Mutating a nanobody against a Bacteroidota cAMP-binding domain

The target is a cAMP-binding domain from Bacteroidota, of the kind found in CRP and the regulatory subunits of cAMP-dependent protein kinases. The site is largely helical, with aromatic and aliphatic side chains alongside charged ones. The binder is a 122-residue nanobody, numbered sequentially rather than by an antibody scheme. All structures and outcomes here are computed, and only experiments could confirm them.

Target sequence: MQKFIDHIKRYVVLNETETQFLISKVNVLTVKKKEFLLQEGNVCKANYFVEEGLLRMFFINEKGVEQITQFALENWWLSDYMSFTKQLNAQFCIQAVEQSEVIAIPYYIQDELFEKLPQLEKYFRMVMQRAYAASQMRFKYFYDYSKEENYRQFVSLFPEFVQRIPQYMLASYLGLTPEYLSELRKKN

Starting nanobody: QVQLQESGGGLVQAGGSLRLSCAASGNINSKDVMGWYRQAPGKEREFVASISYGGDANYADSVKGRFTISRDNAKNTVYLQMNSLKPEDTAVYYCAVTTPLSDNLWDITTYWGQGTQVTVSS

Backbone model:
């Protein structure tokens, strides 16, 4: 749980009493490789922080193919946010890519958390602002560049991430076939 | 904030070699990716090479096998060894440092150097 607490402390002050209160209200989950935290059609009942490991978010398209829309590494948050905030059926699945430890903040404890720790509203506002900015940039790259150009840009910008994820998942994320991605990797 | 200082550009005959250096000052950390881009007159800036803190290098197809990127993490300095230079390598070469702004994949900013001219005569 150290990364979770340290991440919050980058943005706001938590004393020891406040830290122990926060720890008492969240759940620590060990999630095995391929285990689901959320399946499409269910309600997303928690917001997830990655303490260790790797998660992916994806949906199944009309052709029955997995389309990955997001990943989450250590210190990242991941949820189907429409489902989480509105308690409506999820449009996405969230799944562990490797064995992971995640911190789950249940939807139903948020009112108590923000009442007792109002500084957490600043924390989540700042975290969500950065996540939104990242999403805007991803869409800009998606619309500005061909799939080959997006691959080249992605590798140049995120070389360590490319090494960490399975090739076929990277292909899905970039809108490429695994075979085409393999060909592009040989050229580099 | 990151400040970048390039050096090592100049005029060289085709087939020759140059070594570019770029010293970075300011807040450089293990998540920053250092690299080189170039821009020929009338063309868009194009990727040349990048290198992670851990030494994972990537190259544009046009320079692969001729250029080598390296970094000295103790000095926050990135190098580009350019061998077998061709007239089409003539460009302003820019040092770049790409810095994560948060723990989100696309939430980044890129700092640019002033550029150094490389001219390869035939």
């Amino acid at each position: 749980m150290q990364k979770f607490i340290d991440h919050i402390k980058r943005y706001v002050v938590l004393n020891e009493t406040e830290t122990q209160f926060l720890i008492s209200k969240v759940n620590v989950l060990t999630v095995k490789k391929k285990e689901f935290l959320l399946q499409e059609g269910n309600v997303c009942k928690a917001n997830y922080f990655v303490e260790e490991g790797l998660l992916r978010m994806f949906f199944i398209n009309e052709k029955g193919v997995e389309q990955i829309t997001q990943f989450a590494l250590e210190n990242w948050w991941l949820s189907d946010y429409m489902s989480f905030t509105k308690q409506l059926n999820a449009q996405f699945c969230i799944q562990a890519v490797e064995q992971s430890e995640v911190i789950a903040i249940p939807y139903y404890i948020q009112d108590e958390l923000f009442e007792k720790l109002p500084q957490l509203e600043k924390y989540f506002r700042m975290v969500m602002q950065r996540a939104y900015a990242a999403s805007q940039m991803r869409f800009k790259y998606f619309y500005d560049y061909s799939k080959e150009e997006n691959y080249r840009q992605f590798v140049s910008l995120f070389p360590e991430f490319v090494q960490r994820i399975p090739q076929y998942m990277l292909a899905s994320y970039l809108g490429l076939t695994p075979e085409y991605l393999s060909e592009l990797r040989k050229k580099n | 904030q990151v400040q970048l200082q390039e050096s090592g550009g100049g005029l060289v005959q085709a087939g020759g070699s140059l070594r570019l250096s770029c010293a970075a000052s300011g807040n450089i950390n293990s998540k920053d990716v250092m690299g080189w881009y170039r821009q020929a007159p009338g063309k868009e800036r194009e990727f040349v090479a990048s290198i992670s803190y851990g030494g994972d290098a990537n190259y544009a197809d046009s320079v692969k096998g001729r250029f080598t990127i390296s970094r000295d993490n103790a000095k926050n300095t990135v190098y580009l060894q350019m061998n077998s230079l061709k007239p089409e390598d003539t460009a302003v070469y820019y040092c770049a440092v790409t810095t994560p702004l948060s723990d989100n994949l696309w939430d980044i900013t890129t700092y640019w150097g002033q550029g150094t001219q490389v001219t390869v005569s035939s």

At the start, the nanobody engages through its CDR3 loop. Its Leu105 and Trp106 sit in an aromatic patch that includes the target's Phe154, Phe158 and Tyr173, while its Asp103 and Asp107 form salt bridges with the target's Arg10 and Arg130, respectively. Each round mutates the current lead, the best design so far, and is compared with it.

Round 1 makes I108L in CDR3, which outperforms the starting design in silico. Ile108 rested only on the target's Phe158, whereas leucine also reaches Met137, Tyr141 and Leu157. The two side chains are the same size, but leucine branches farther from the backbone, which probably suits this hydrophobic surface. Elsewhere, the nanobody's Phe47 and Asn58 pick up the target's Glu149, and its Asp103 loses the salt bridge. This variant becomes the current lead.

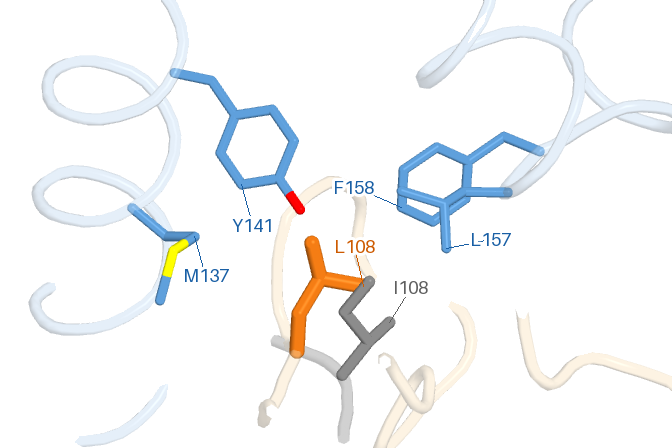
I108L is shown with the old side chain in gray, the new one in orange, and the target's Met137, Tyr141, Leu157 and Phe158 in blue. The close-ups each come from a single predicted structure, whose polar contacts are dashed; the text follows the consensus of the predictions, so the two can differ.

In round 2, N58L+L105M+D107T scores far below the current lead. Asn58 in CDR2 hydrogen-bonded to the backbone of the target's Glu149, Leu105 filled the aromatic patch, and Asp107 paired with the target's Arg130. Leucine cannot make that side-chain hydrogen bond, methionine is more flexible than leucine, and threonine has no charge. The variant has no reliable pose, and any of these changes could be responsible.

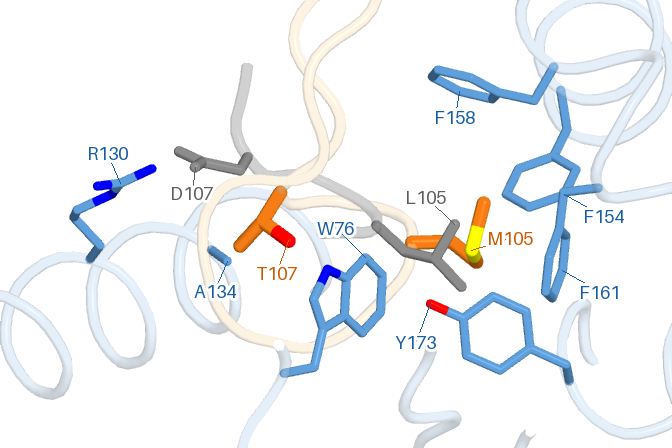
L105M and D107T appear with target residues including Arg130, Phe154, Phe158 and Tyr173.

Round 3 tries S52Y+D107W, and it underperforms badly in silico. Ser52 in CDR2 lay against the target's Ser156, and Asp107 supplied the charge opposite Arg130. Both give way to bulky, uncharged rings, and no convincing complex emerges. Crowding or the missing salt bridge could explain this.

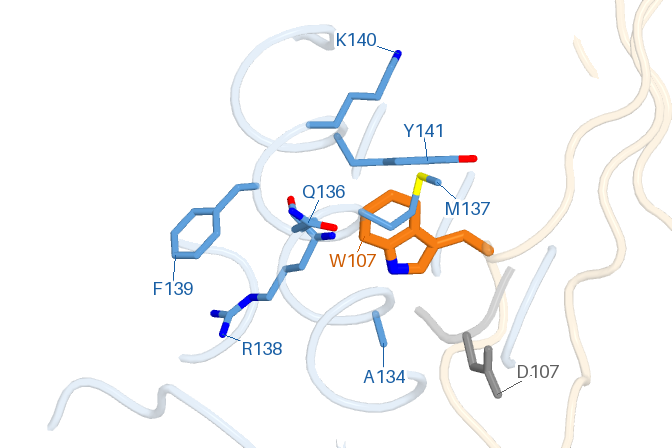
D107W, laid onto the earlier design's pose, is shown near the target's Ala134, Met137, Arg138 and Tyr141.

Round 4, D103S alone, also scores far below the lead. Asp103 in CDR3 only grazes the target's Leu73 and Trp76 in the lead, yet with serine the nanobody's placement becomes uncertain. Those contacts do not explain the loss. The aspartate may help shape the loop or complement nearby positive charge.

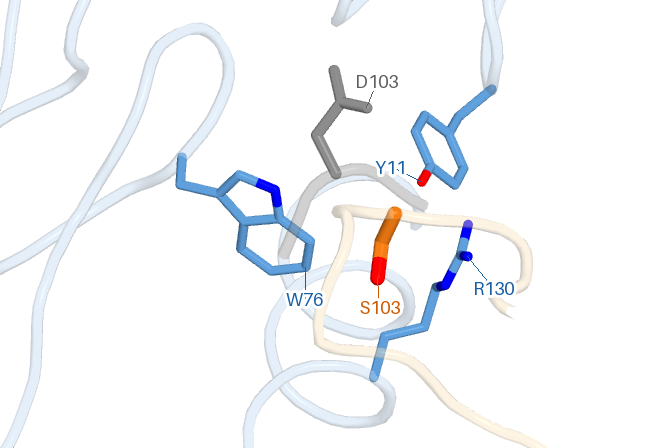
D103S is laid onto the earlier pose beside the target's Tyr11, Trp76 and Arg130.

With P100V+D103I+N104V, round 5 underperforms by a wide margin. Within CDR3, Pro100 brushed the target's Leu157, Asp103 made only light contact, and Asn104 rested on the target's Trp76. No dependable pose remains. Three beta-branched hydrophobic residues might distort the loop, though losing Asp103 could be enough by itself.

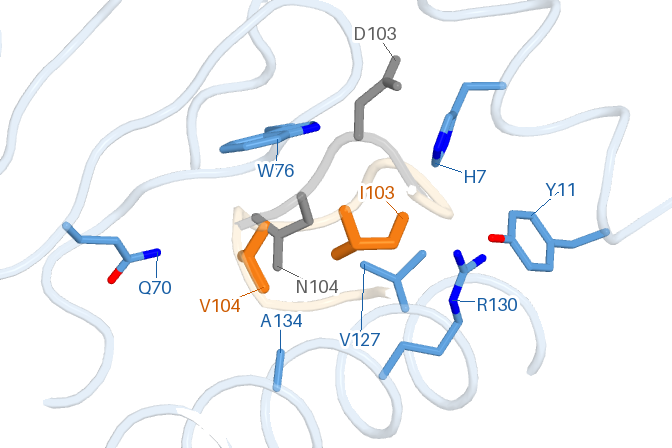
N104V and D103I are shown with target residues including His7, Trp76 and Arg130.

Round 6 brings N58S+L108T, which scores below the lead. The pose shifts, and Ser58 hydrogen-bonds to the backbone of the target's Val155 instead of Glu149. Thr108 merely skims the target's Phe158, giving up leucine's contacts with Met137, Tyr141 and Leu157. The nanobody's Lys31 also comes close to the like-charged Arg10 of the target. Poorer hydrophobic coverage at 108 would fit round 1, but the two mutations cannot be separated.

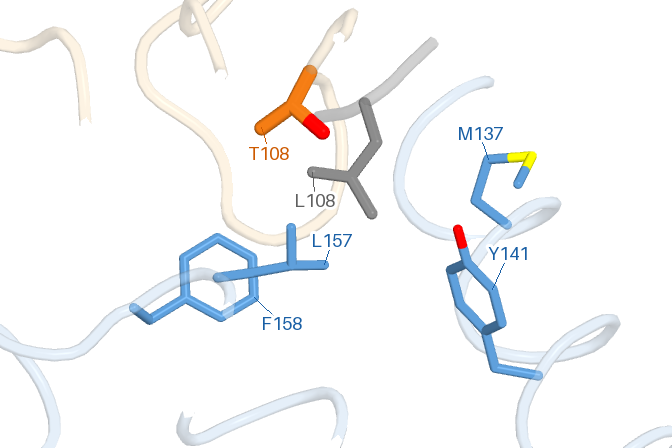
L108T faces the target's Met137, Tyr141, Leu157 and Phe158.

In round 7, P100G+D103Q heavily underperforms the lead in silico. Neither original residue touched the target much, and the variant yields no trustworthy pose. Glycine loosens a backbone that proline restrained, while glutamine removes the charge at 103, so the cost may lie in the loop's conformation.

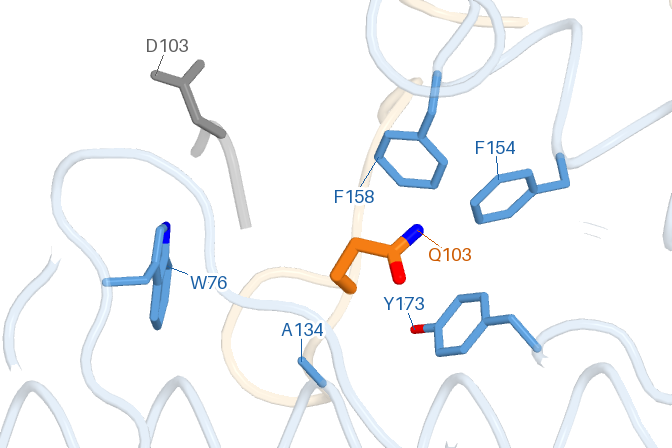
D103Q, overlaid on the earlier pose, appears with target residues including Trp76, Ala134 and Tyr173.

Round 8 makes T98I, and the score falls far below the lead's. Thr98 in CDR3 lay against the target's Leu157, a seemingly natural partner for isoleucine, but the variant cannot be placed with confidence. The contacts offer no explanation, and the result speaks only for this particular loop sequence.

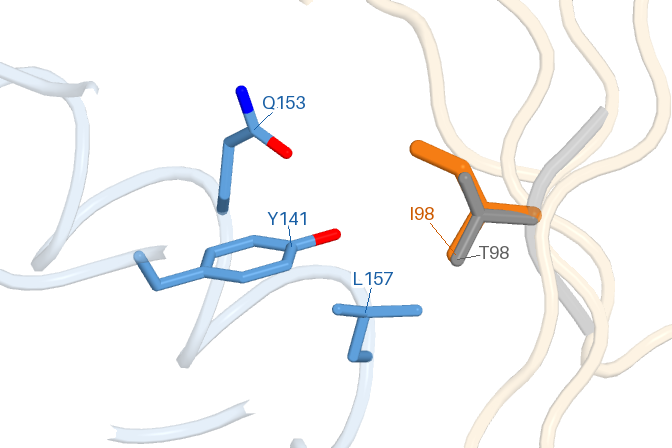
T98I is laid onto the earlier pose near the target's Tyr141, Gln153 and Leu157.

Round 9 combines Y59D+T98R+L101Q and scores far below the lead. Arg98 keeps the contact with the target's Leu157 and adds packing and a hydrogen bond with Tyr141. However, Gln101 in CDR3 loses the backbone hydrogen bond that Leu101 made to the target's Arg130, and Asp59 in CDR2 loses tyrosine's faint touch on Glu149. The nanobody's Lys64 also approaches the target's Arg152, a potentially repulsive pairing. Added contacts at one position do not guarantee a better design.

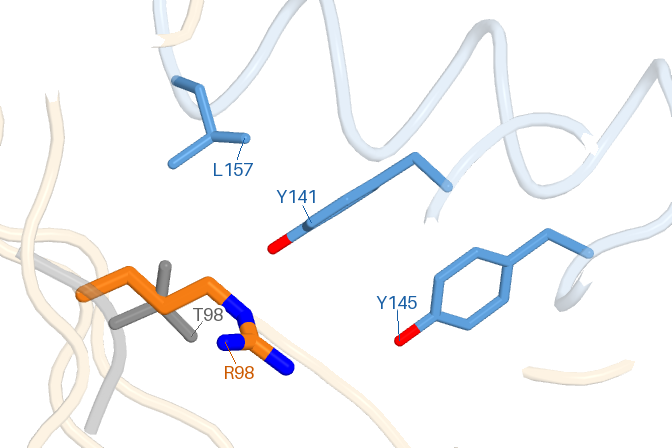
T98R is shown with the target's Tyr141, Tyr145 and Leu157.

V33M+S102I+W106Q, in round 10, underperforms severely, leaving no credible pose. Val33 in CDR1 lay on the target's Ser156 and Leu157, and Ser102 in CDR3 was only lightly engaged. Trp106 pressed against the target's Ala134, Arg138, Tyr141 and Phe154 and hydrogen-bonded to Tyr173. Glutamine cannot replace that broad ring surface, making it the likeliest cause, although it is not tested alone.

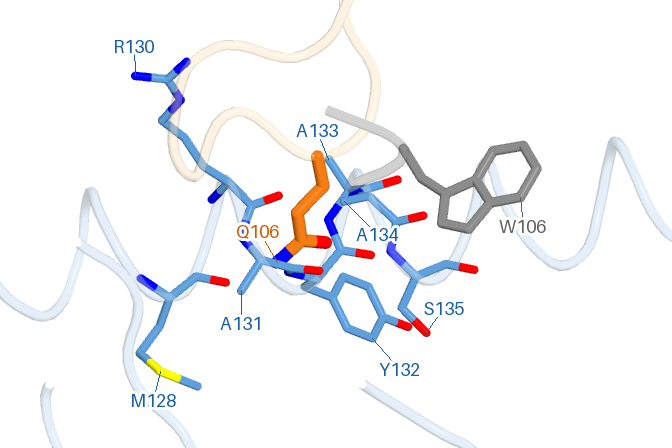
W106Q, placed on the earlier pose, appears with target residues including Arg130, Ala131 and Ala134.

Round 11 pairs S52Y+D103E, which scores far below the lead and again gives no settled pose. Tyrosine adds bulk where Ser52 met the target's Ser156. Glutamate keeps the charge of Asp103 but holds it farther from the backbone. Aspartate's length may matter, but S52Y also featured in round 3 and could account for this result.

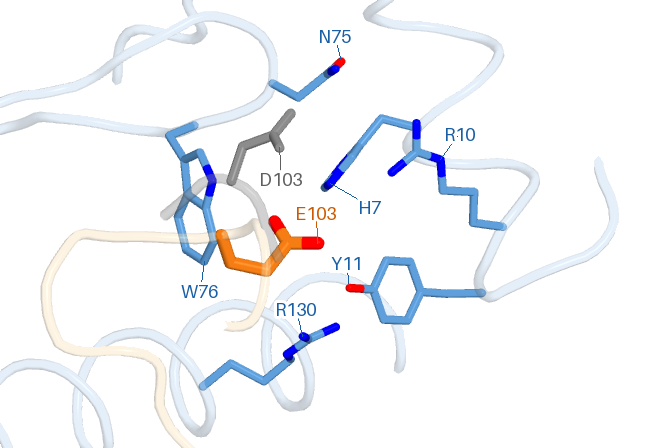
D103E is overlaid on the earlier pose near target residues including Arg10, Trp76 and Arg130.

In round 12, L101T alone greatly underperforms the lead. As in round 9, position 101 loses its backbone hydrogen bond to the target's Arg130, and the nanobody's Phe47 leaves Glu149. The nanobody's Asp61 now lies near that same acidic residue. Even a restored salt bridge from Asp103 to the target's Arg10 does not compensate. Since the lost hydrogen bond involves the backbone, leucine probably acts indirectly, by positioning the loop.

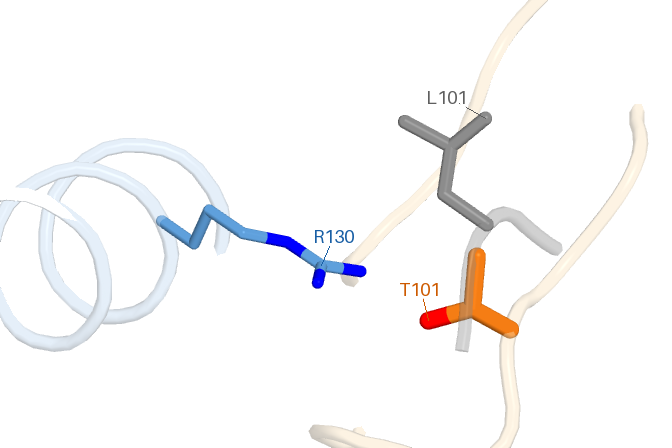
L101T is shown beside the target's Arg130.

Round 13 tests L105D, which scores far below the lead. Leu105 sat among the target's Phe71, Phe154, Phe158, Phe161 and Tyr173, and with aspartate no reliable pose is found. Burying a carboxylate among these rings would strip away its water without supplying a countercharge, a likely reason for the loss.

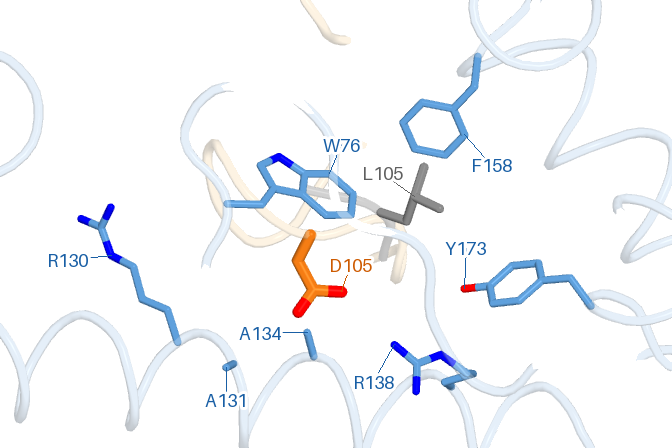
L105D appears with target residues including Trp76, Phe158 and Tyr173.

Round 14 introduces S50L+N104Y+L105F, and the variant outperforms the lead in silico. In CDR2, Ser50 hardly reached the target's Gln153, whereas Leu50 lies against both Gln153 and Arg152. Tyr104 keeps asparagine's contact with the target's Trp76 and extends to Arg130 and Ala131. Phe105 stays in the aromatic patch, trading the target's Phe71 for Leu73 and Trp76. Larger side chains plausibly fill the interface better, though none can be credited individually. All three are carried into the new lead.

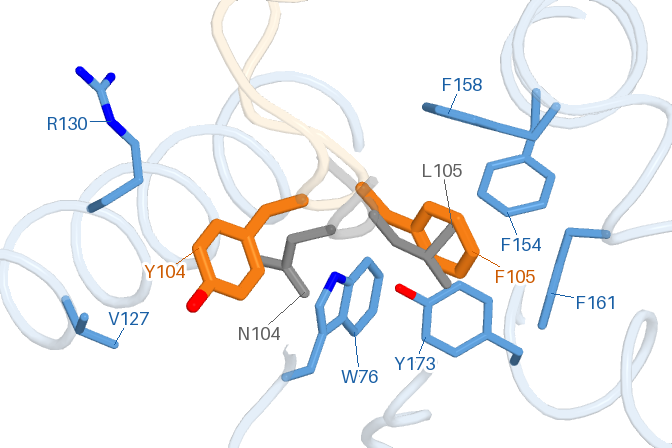
L105F and N104Y are shown with target residues including Trp76, Arg130, Phe158 and Phe161.

Round 15, Y59K, scores about level with the current lead. Tyr59 only brushed the target's Arg152, and lysine makes no lasting contact. This position seems peripheral to the interface, and the mutation is not kept.

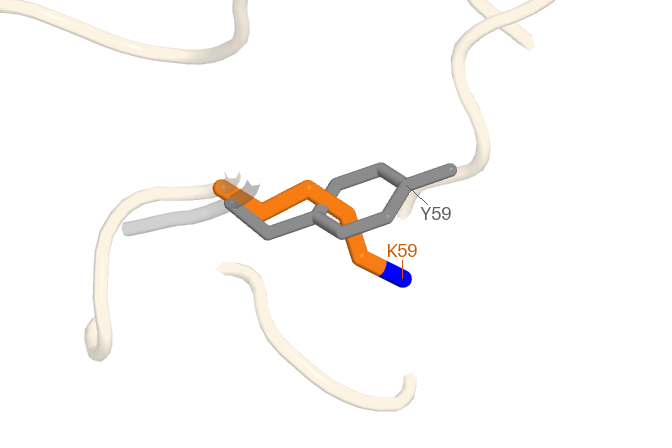
Y59K is shown with no target residue close enough to be drawn.

In round 16, T98I+F105P scores above the lead. Thr98, which in this lead hydrogen-bonds to the target's Gln153, becomes an isoleucine resting on Leu157, while the nanobody's framework Tyr37 now hydrogen-bonds to Gln153. Pro105 keeps the target's Trp76, Phe158 and Phe161 but lets go of Leu73, Phe154 and Tyr173. Proline is still nonpolar, and its rigidity may make up for its smaller surface. T98I alone was very costly in round 8, so its effect apparently depends on the surrounding residues. Both mutations enter the lead.

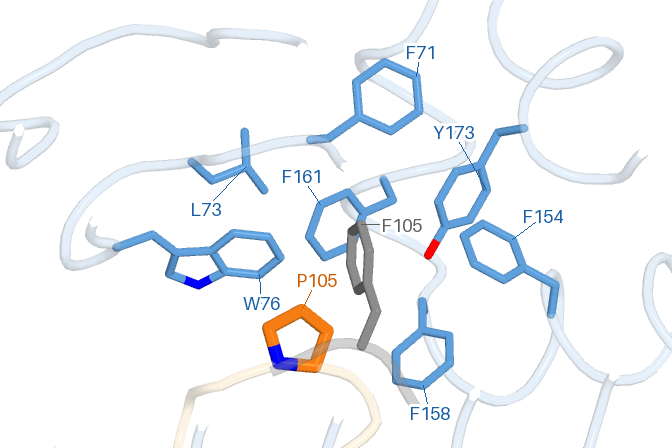
F105P is shown among target residues including Trp76, Phe158 and Phe161.

Round 17 makes V33I in CDR1, with essentially no change in score. Valine and isoleucine both rest on the target's Leu157, and the extra carbon finds no new partner. The lead keeps Val33.

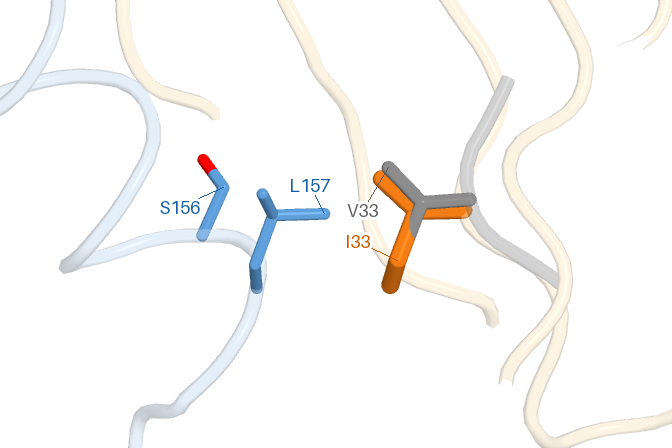
V33I appears next to the target's Ser156 and Leu157.

The best design overall is the one from round 16, which carries S50L+T98I+N104Y+L105P+I108L relative to the start. It far outperforms the starting nanobody in silico, and its interface is predicted with confidence.

Final nanobody: QVQLQESGGGLVQAGGSLRLSCAASGNINSKDVMGWYRQAPGKEREFVALISYGGDANYADSVKGRFTISRDNAKNTVYLQMNSLKPEDTAVYYCAVITPLSDYPWDLTTYWGQGTQVTVSS

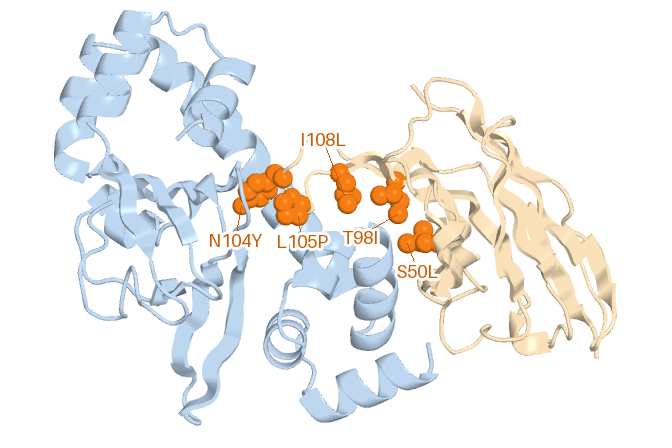
The whole final complex shows the target in pale blue, the nanobody in pale orange, and the side chains that differ from the start as orange spheres.

For this target, the predictions favor a nonpolar CDR3 core. The nanobody's Trp106 lies among the target's Tyr141, Phe142, Phe154 and Phe158 and hydrogen-bonds to Tyr173. Position 105 suits an uncharged, hydrophobic residue, with leucine, phenylalanine and proline each serving in a lead. Leucine is preferred at 108, against the target's Met137, Tyr141 and Phe158. Tyr104, Leu50 and Ile98 add packing, although they are supported only in combination.

Around that core, the predictions favor keeping Leu101, along with Asp103 and Asp107, which pair with the target's Arg10 and Arg130 in the final model. The nanobody's Tyr37, Phe47, Asn58 and Asp61 form a second contact area along the target's helix from Glu149 to Ser156. The computed results argue against a buried negative charge at 105, polar replacements at 101 and replacing Asp103, and less directly against tyrosine at 52 or losing Trp106 or Asp107. The conservative change at 33 and the lysine at 59 are predicted to offer little.